# Fitting a nanobody to a bacterial thioredoxin-like fold

A surface that mixes small nonpolar side chains with exposed polar groups poses a double problem: a partner must cover the former while compensating the latter for the water they lose. The target here, a bacterial thioredoxin-like fold domain-containing protein, offers such a site to a nanobody. All structures are modeled, so every effect on binding is a prediction rather than a measurement.

Target sequence: MEIRVLGPGCPPCDMLMQRTMAVLSELGIRADIRHVTDIAAIADYGVVSTPALIIDGVVKSVGSVPSPDRIAGWLDEATRERGEGED

Starting nanobody: QVQLQESGGGLVQAGGSLRLSCAASGRTFSIYKAGWFRQAPGKEREFVAAISWSSGSTNYADSVKGRFTISRDNAKNTVYLQMNSLKPEDTAVYYCAALYQHGGRGALLYWGQGTQVTVSS

Computed backbone of the complex, before any changes:
Amino acid sequence: MEIRVLGPGCPPCDMLMQRTMAVLSELGIRADIRHVTDIAAIADYGVVSTPALIIDGVVKSVGSVPSPDRIAGWLDEATRERGEGED
Amino acid sequence: QVQLQESGGGLVQAGGSLRLSCAASGRTFSIYKAGWFRQAPGKEREFVAAISWSSGSTNYADSVKGRFTISRDNAKNTVYLQMNSLKPEDTAVYYCAALYQHGGRGALLYWGQGTQVTVSS
């Protein structure tokens, strides 16, 4: 599972990064999570609002810090799509 | 809310120089990062140079290293691109972009409308 948090290192961007890691740990999900701060990389994703949360290349949220419950829902969905949580 | 305006483009002979400017208008916000991108006809927009506002750290595309210099003026909220040793391959529309602080919510990415640079042989 690939996770990217987009943003220039602002406080909400750091909050989203930490919150996502906490939910990953709580659910026992292994993921490659990185904070993308480079303006060229952020532009390539096509988003204009940060922080942004990207899971397996799909934009899940822009311009806010989602609740832990919302992040957990997206992570569970991603595990089902990979077949890890199926059945 | 923030508007970015590029200037300084034009026609120049190969080996020549141009200096692009990008000034922000509208409500003044703190800049996190700014950069220059370019798009030649029939090609995708490509990265040219970026600057981190707080540290002043710069990053360049390999194709422009040693020839182009990005800089900033904090007092004027202005970003510059000094382009030296220009080549016909540098012909493109040049766009500035900036990530601005947006209250306590994060940053917004703003784009200018572009300025044409044409390098003739």
């Amino acid at each position: 599972m690939e996770i990217r948090v987009l943003g220039p290192g602002c406080p909400p961007c750091d909050m989203l990064m930490q919150r996502t890691m906490a939910v990953l740990s709580e659910l026992g999900i292994r993921a490659d999570i990185r904070h993308v701060t480079d303006i060229a990389a952020i532009a390539d994703y096509g988003v204009v609002s940060t922080p942004a949360l990207i899971i397996d290349g799909v934009v899940k949220s822009v311009g806010s810090v989602p609740s832990p419950d919302r992040i957990a829902g997206w992570l569970d969905e991603a595990t089902r799509e990979r077949g890890e949580g199926e059945d | 809310q923030v508007q970015l305006q590029e200037s300084g483009g034009g026609l120049v002979q190969a080996g020549g120089s141009l200096r692009l400017s990008c000034a922000a208008s509208g409500r003044t916000f703190s800049i996190y990062k700014a950069g220059w991108f370019r798009q030649a006809p029939g090609k995708e927009r490509e990265f040219v140079a970026a600057i981190s506002w707080s540290s002043g750290s710069t990053n360049y595309a390999d194709s422009v290293k040693g020839r182009f210099t990005i800089s900033r003026d904090n007092a004027k909220n202005t970003v510059y691109l000094q382009m030296n040793s220009l080549k016909p391959e540098d012909t493109a529309v040049y766009y500035c972009a900036a990530l601005y602080q947006h209250g306590g919510r994060g940053a917004l990415l703003y784009w200018g409308q572009g300025t044409q640079v044409t390098v003739s042989s």

Numbering is sequential along each chain and follows no antibody scheme. Residues belong to the binder unless marked as the target's.

At the start, framework residues F37, F47 and W111 cover the target's helical A40 and A43. Y32 and K33 of CDR1 meet target P8, while CDR3 lies against target I39 and hydrogen-bonds to the loop carrying target V48 and T50. Each step mutates the best design so far.

## Step 1: K33F/A97L/A98Y/L99I

K33 rests against target P8 and T37. In CDR3, L99 covers target I39, which A97 and A98 only graze. Carrying K33F/A97L/A98Y/L99I, the nanobody is probably a far weaker binder than the starting design, which stays. No reliable complex emerges, though enlarging both alanines may crowd the base of CDR3.

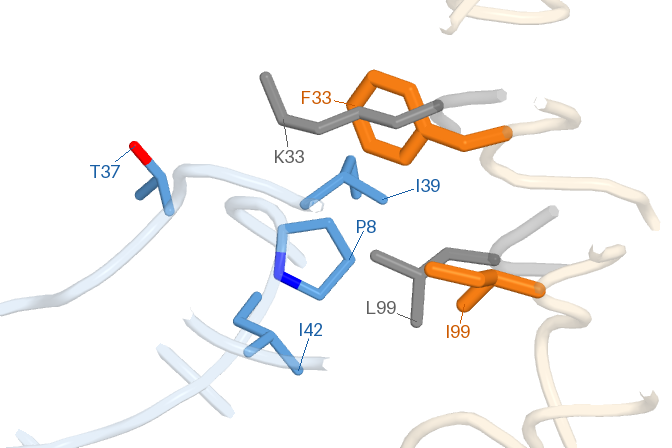
K33F and L99I near target P8, T37 and I39, with old side chains gray, new ones orange and target residues blue. Each close-up shows one of several predicted models, with close polar atoms joined by dashes; the text follows the consensus of the predictions, so the two can differ.

## Step 2: A97S/A98F/G104D/G106Y

These CDR3 residues all make light contact: both alanines with target I39, G104 with target P12, and G106 with target C10, P12, T50 and P51. All told, the variant is predicted to bind much more weakly and is dropped. Its placement is uncertain, but there may be no room for aromatic rings at 98 or 106.

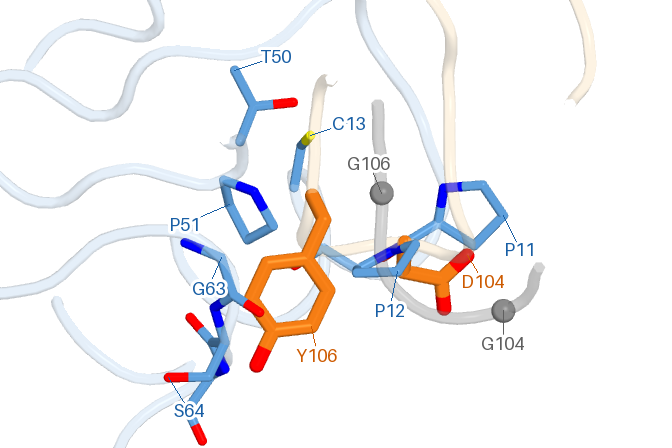
G106Y and G104D, overlaid on the earlier design's pose, near target P12, T50 and P51.

## Step 3: Y32D/G106A/A107N

Y32 lies against target P8 and C10, and G106 skims the surface around target P12. A107 touches target P8 and hydrogen-bonds through its backbone to target T50. The expected consequence of Y32D/G106A/A107N is greatly weakened binding, so it is not kept. The model cannot place it reliably. Polar groups may be poor substitutes beside a nonpolar proline ring.

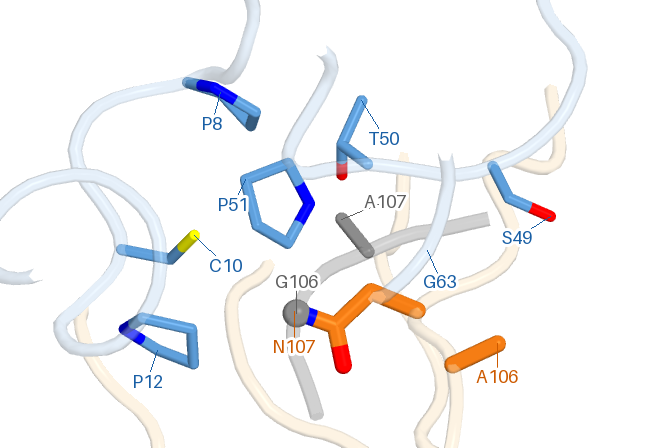
A107N and G106A beside target P8, C10 and T50.

## Step 4: K33F/A107R/L108F

K33 and A107 share target P8, while L108 leans on target S49. What happens to predicted binding with these mutations is that it falls steeply, leaving the starting design in place. No dependable geometry results. A long arginine might displace the backbone that pairs with target T50, although either phenylalanine could contribute.

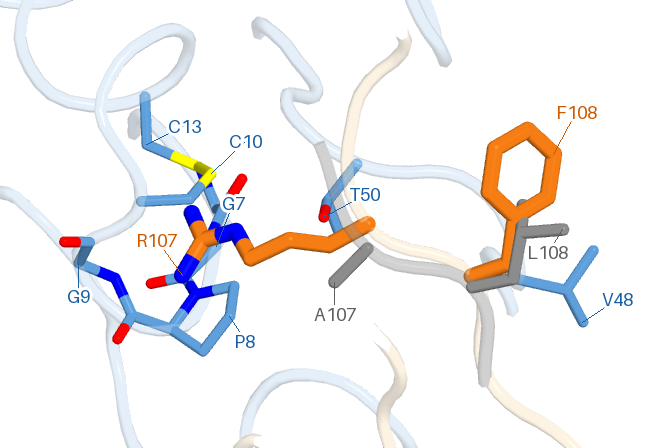
A107R and L108F, superimposed on the earlier design's pose, near target P8, V48 and T50.

## Step 5: Y32T/N59S/R105Y/L108Q

Y32 covers target P8 and C10, and L108 meets target S49. N59 of CDR2 brushes target D38, as R105 does target P12, T50, P51 and G63. The model says this set weakens the interface, and it is discarded. The new contacts are unresolved, but losing the ring at 32 is one plausible cost.

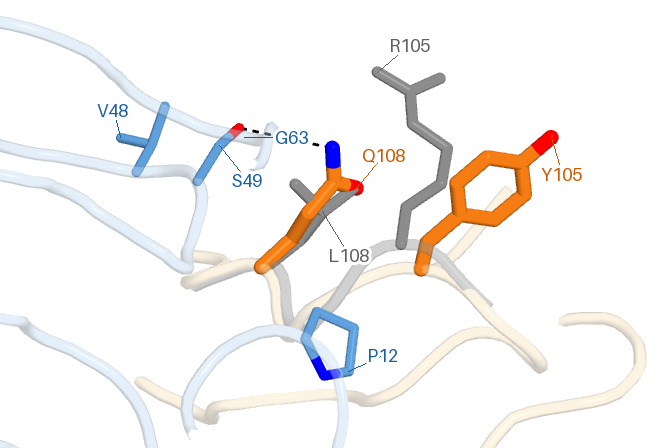
L108Q and R105Y with target P12, S49 and G63.

## Step 6: K33E/S52K/S54R

K33 contacts target P8 and T37, whereas the CDR2 serines have no lasting partner. Carrying K33E/S52K/S54R, the nanobody is probably a stronger binder, and it becomes the best design so far.

E33 now lies against target D38 and I39 and hydrogen-bonds to the latter's backbone. K52 lightly reaches target T37 and D38, R54 stays free, and Y32 loses target C10. A carboxylate can accept a hydrogen bond from a backbone amide, which lysine cannot. That may explain the gain, though the three mutations are not tested separately.

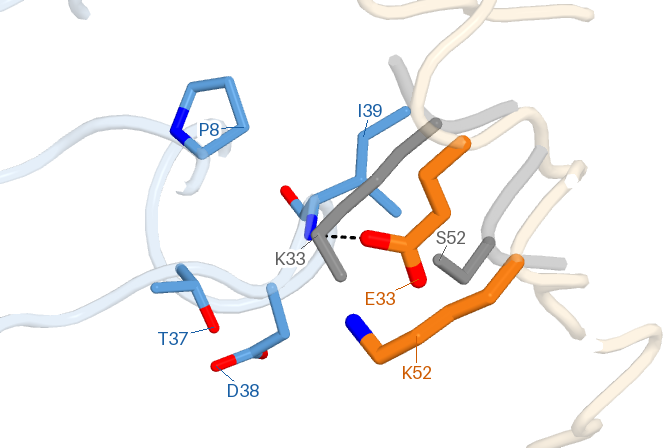
K33E and S52K beside target T37, D38 and I39.

## Step 7: Y32A/L99I/G104P/L109K

Y32, L99 and, faintly, G104 contact target P8, I39 and P12, respectively. L109 nestles among target I39, A43 and V48, pairing backbones with the valine. All told, this variant is expected to bind far more weakly than the step 6 design, which stands. No trustworthy arrangement is found. Burying a lysine's charge among nonpolar groups is a likely penalty.

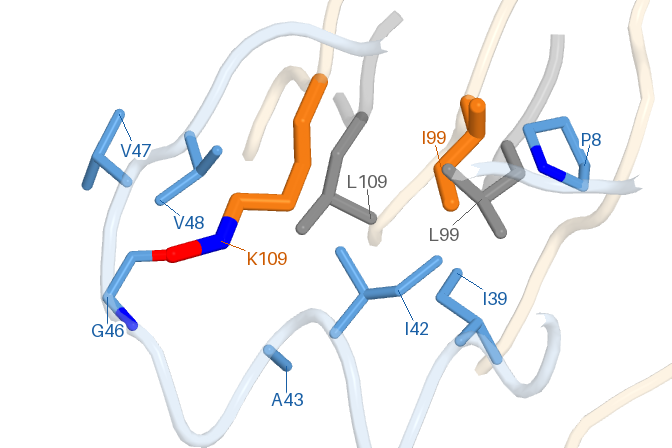
L109K and L99I among target I39, A43 and V48.

## Step 8: G103L/G104S/R105G

In the middle of CDR3, G103 has no regular partner, and G104 and R105 just reach target P12. The computed consequence is roughly preserved binding, so the step 6 design remains. L103 stays free, S104 grazes target P12, and G105 skims target C10, P11 and P12. These side chains apparently contribute little to the interface.

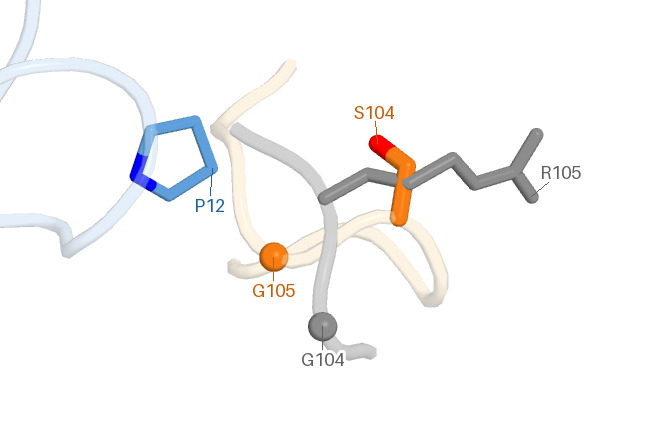
R105G and G104S next to target P12.

## Step 9: Y32T/A34F/L109Y

Y32 sits on target P8, A34 brushes target I39, and L109 fills the space between target I39, A43 and V48. With these mutations, predicted binding goes sharply down, and none is retained. The complex is too uncertain to read, but rings at 34 or 109 may overfill the region around target I39.

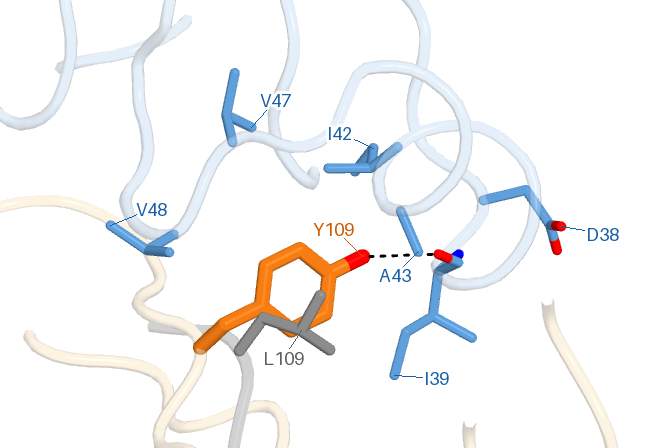
L109Y beside target I39, A43 and V48.

## Step 10: Y32M/A97V/A98L

Y32 contacts target P8, and both alanines lie at the fringe of target I39. The model says Y32M/A97V/A98L greatly weakens the interface, so it is set aside.

M32 still meets target P8, and L99 now does too. V97 presses against target I39, while L98 only grazes it. These contacts do not explain the loss, and they show that added contact need not mean a better design.

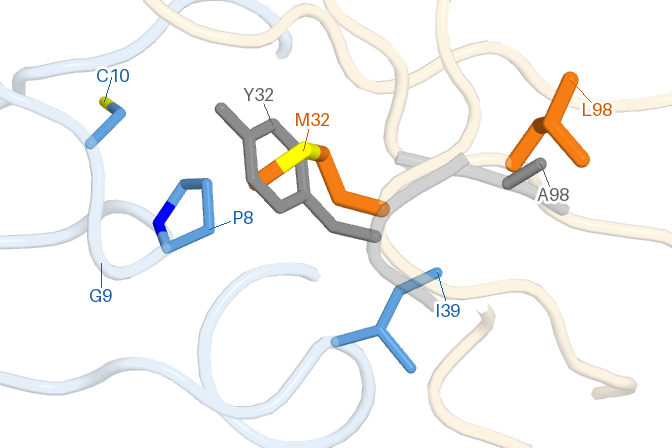
Y32M and A98L with target P8, C10 and I39.

## Step 11: L99F/A107L/L108I

L99 covers target I39, A107 links target P8 and T50, and L108 adjoins target S49. Carrying this trio, the nanobody probably binds far more weakly than the step 6 design, which is kept. Its position on the target is unclear. As in steps 3 and 4, a larger residue at 107 accompanies the loss, suggesting limited space whatever the polarity.

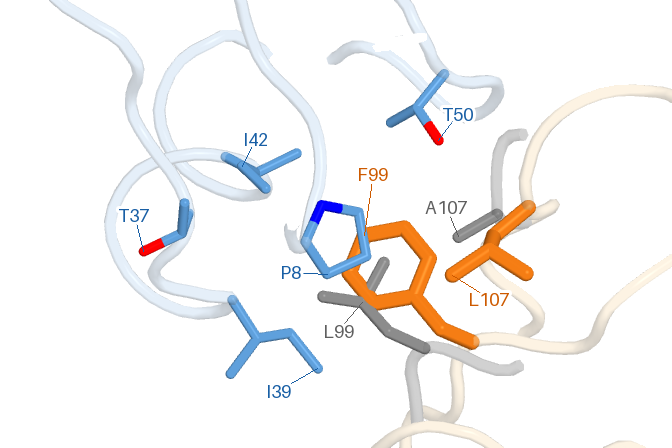
A107L and L99F near target P8, I39 and T50.

## Step 12: E33R/S55D/L108Y

E33 touches target D38 and hydrogen-bonds to the backbone of target I39, S55 is free, and L108 meets target S49. All told, the variant is predicted to bind more weakly and is not adopted.

R33 contacts target P8 and I39 without the hydrogen bond. D55 stays free, Y108 keeps target S49, and Y32 regains target C10. Together with step 6, this suggests that an acceptor suits position 33 better than a cation.

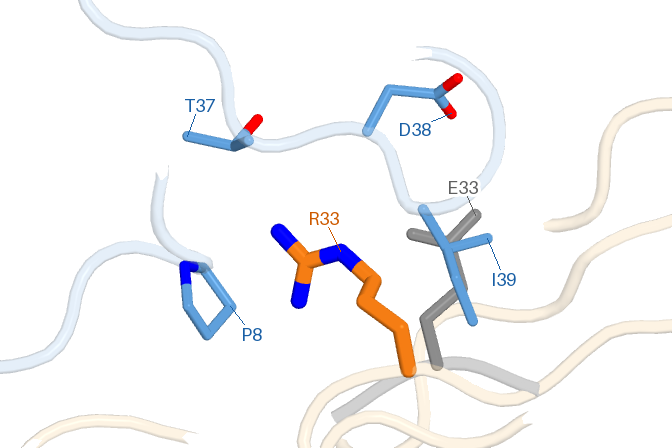
E33R among target P8, D38 and I39.

## Step 13: L99I/G103L/R105G/L108N

L99 rests on target I39 and L108 on target S49, while R105 brushes target P12 and G103 is unengaged. The predicted consequence is strengthened binding, and all four mutations carry forward.

I99 spans target P8 and I39, and N108 lightly touches target V48, S49 and T50. L103 and G105 behave as in step 8. Because that set was about neutral, L99I or L108N seems the likelier source of the gain, but neither is isolated.

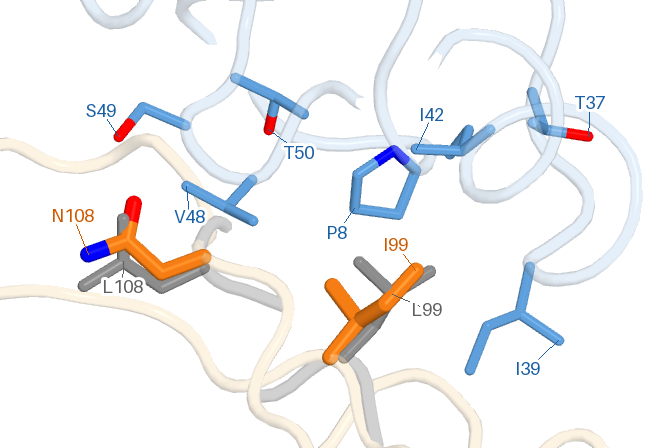
L99I and L108N with target P8, I39 and S49.

## Step 14: T28V/Q101R/H102T

T28 in CDR1 and Q101 and H102 in CDR3 have no persistent contact with the target. What happens to modeled binding is that it stays about level, so the step 13 design remains the best so far. The replacements find no partners either, which probably accounts for the indifference.

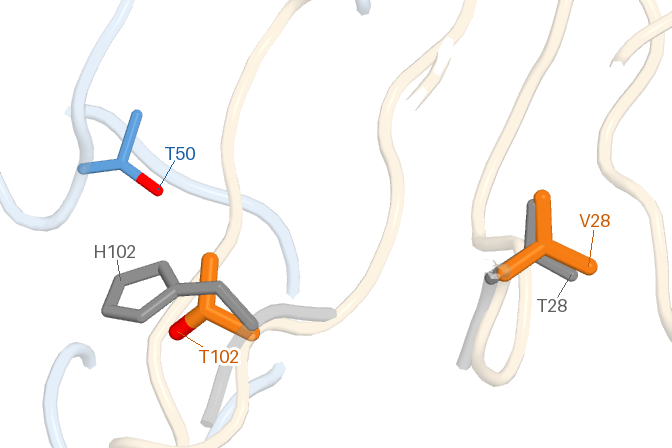
H102T and T28V shown with target T50.

## Step 15: S30G/I99L/Y100V

I99, which returns to leucine, touches target P8 and I39, while S30 and Y100 make no sustained contact. The model says S30G/I99L/Y100V strengthens the interface, giving a new best design so far.

L99 retains only target I39, and G30 and V100 remain unengaged. The gains appear elsewhere: Y32 recovers target C10, H102 hydrogen-bonds to the backbone of target T50, and N108 hydrogen-bonds to target S49. The mutations may act indirectly, by letting the loops settle differently. Isoleucine at 99 is evidently not required.

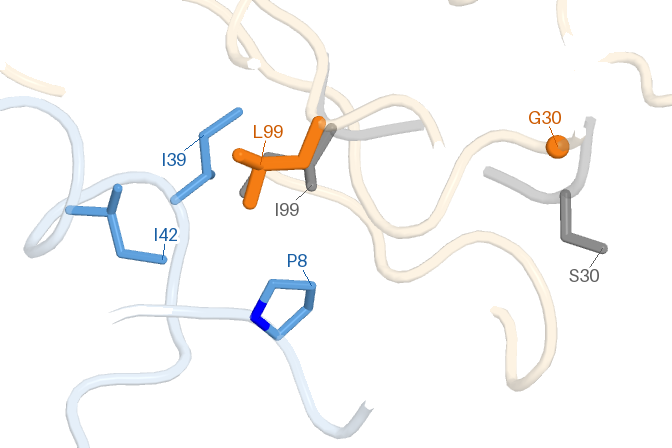
I99L and S30G shown with target P8, I39 and I42.

## Step 16: E33W/G35Q/L109I

E33 hydrogen-bonds to the backbone of target I39 despite the nearby negative charge of target D38. G35 grazes target I39, and L109 fits against target I39, A43 and V48. Carrying these mutations, the nanobody is probably a much weaker binder, and the step 15 design stays. No credible complex forms. Losing the carboxylate, crowding position 35 or moving the side-chain branch at 109 could each contribute.

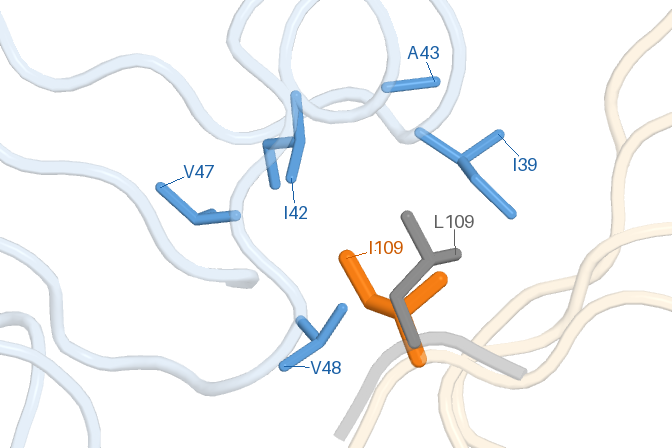
L109I, laid over the earlier design's pose, near target I39, A43 and V48.

## Step 17: F29L/K52Y/H102T/G104S

By now K52 forms a salt bridge with target D38, and H102 bonds to the backbone of target T50. G104 brushes target P12, and F29 has no steady partner. All told, the variant is expected to bind about as well as the best design so far, and it is not taken up.

Y52 only skims target T37 and D38, T102 and L29 are unengaged, and S104 still grazes target P12. The two lost polar interactions may have little net value because water competes for them, or the other changes may compensate.

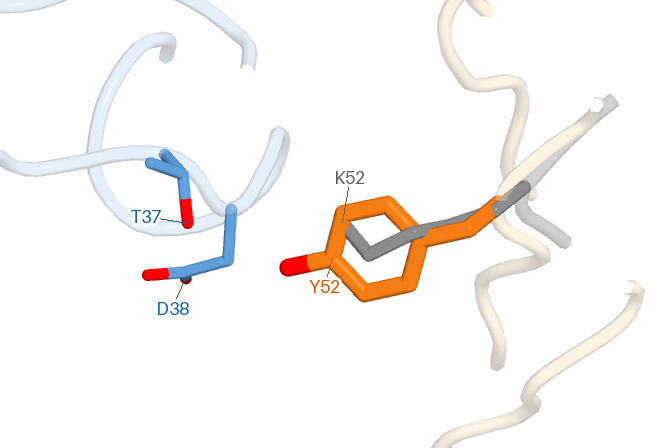
K52Y beside target T37 and D38.

## The resulting design

The best design overall comes from step 15 and is predicted to bind far better than the start, with a confidently modeled interface. It carries S30G/K33E/S52K/S54R/Y100V/G103L/R105G/L108N.

Final sequence: QVQLQESGGGLVQAGGSLRLSCAASGRTFGIYEAGWFRQAPGKEREFVAAIKWRSGSTNYADSVKGRFTISRDNAKNTVYLQMNSLKPEDTAVYYCAALVQHLGGGANLYWGQGTQVTVSS

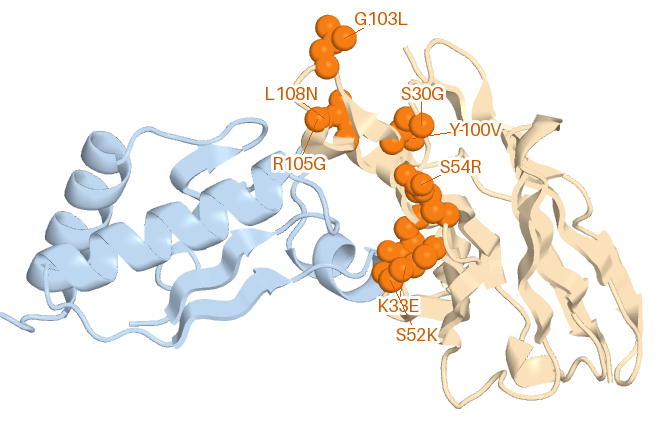
The whole final complex, with the target pale blue, the binder pale orange and side chains that differ from the start as orange spheres.

## What this target wants from a binder

The predictions favor closely fitted nonpolar cover for the target's helix: leucines at 99 and 109 against target I39, and aromatic F37, F47 and W111 over target A40 and A43. Position 99 also accepts isoleucine. Tyrosine at 32 and a small alanine at 107 cover target P8.

They also favor partners for the target's exposed backbone. The main chains of A107 and L109 pair with target T50 and V48, and glutamate at 33 accepts a hydrogen bond from target I39. Asparagine at 108 offers a polar match for target S49. The bonds made by K52 and H102 appear replaceable, and positions 103 to 105 tolerate some variety.

The predictions disfavor sets that enlarge A97, A98, G106 or A107, replace Y32 or L109, or put an aromatic or positive side chain at 33. Because mutations always come in groups, each of these preferences is an inference from recurring patterns.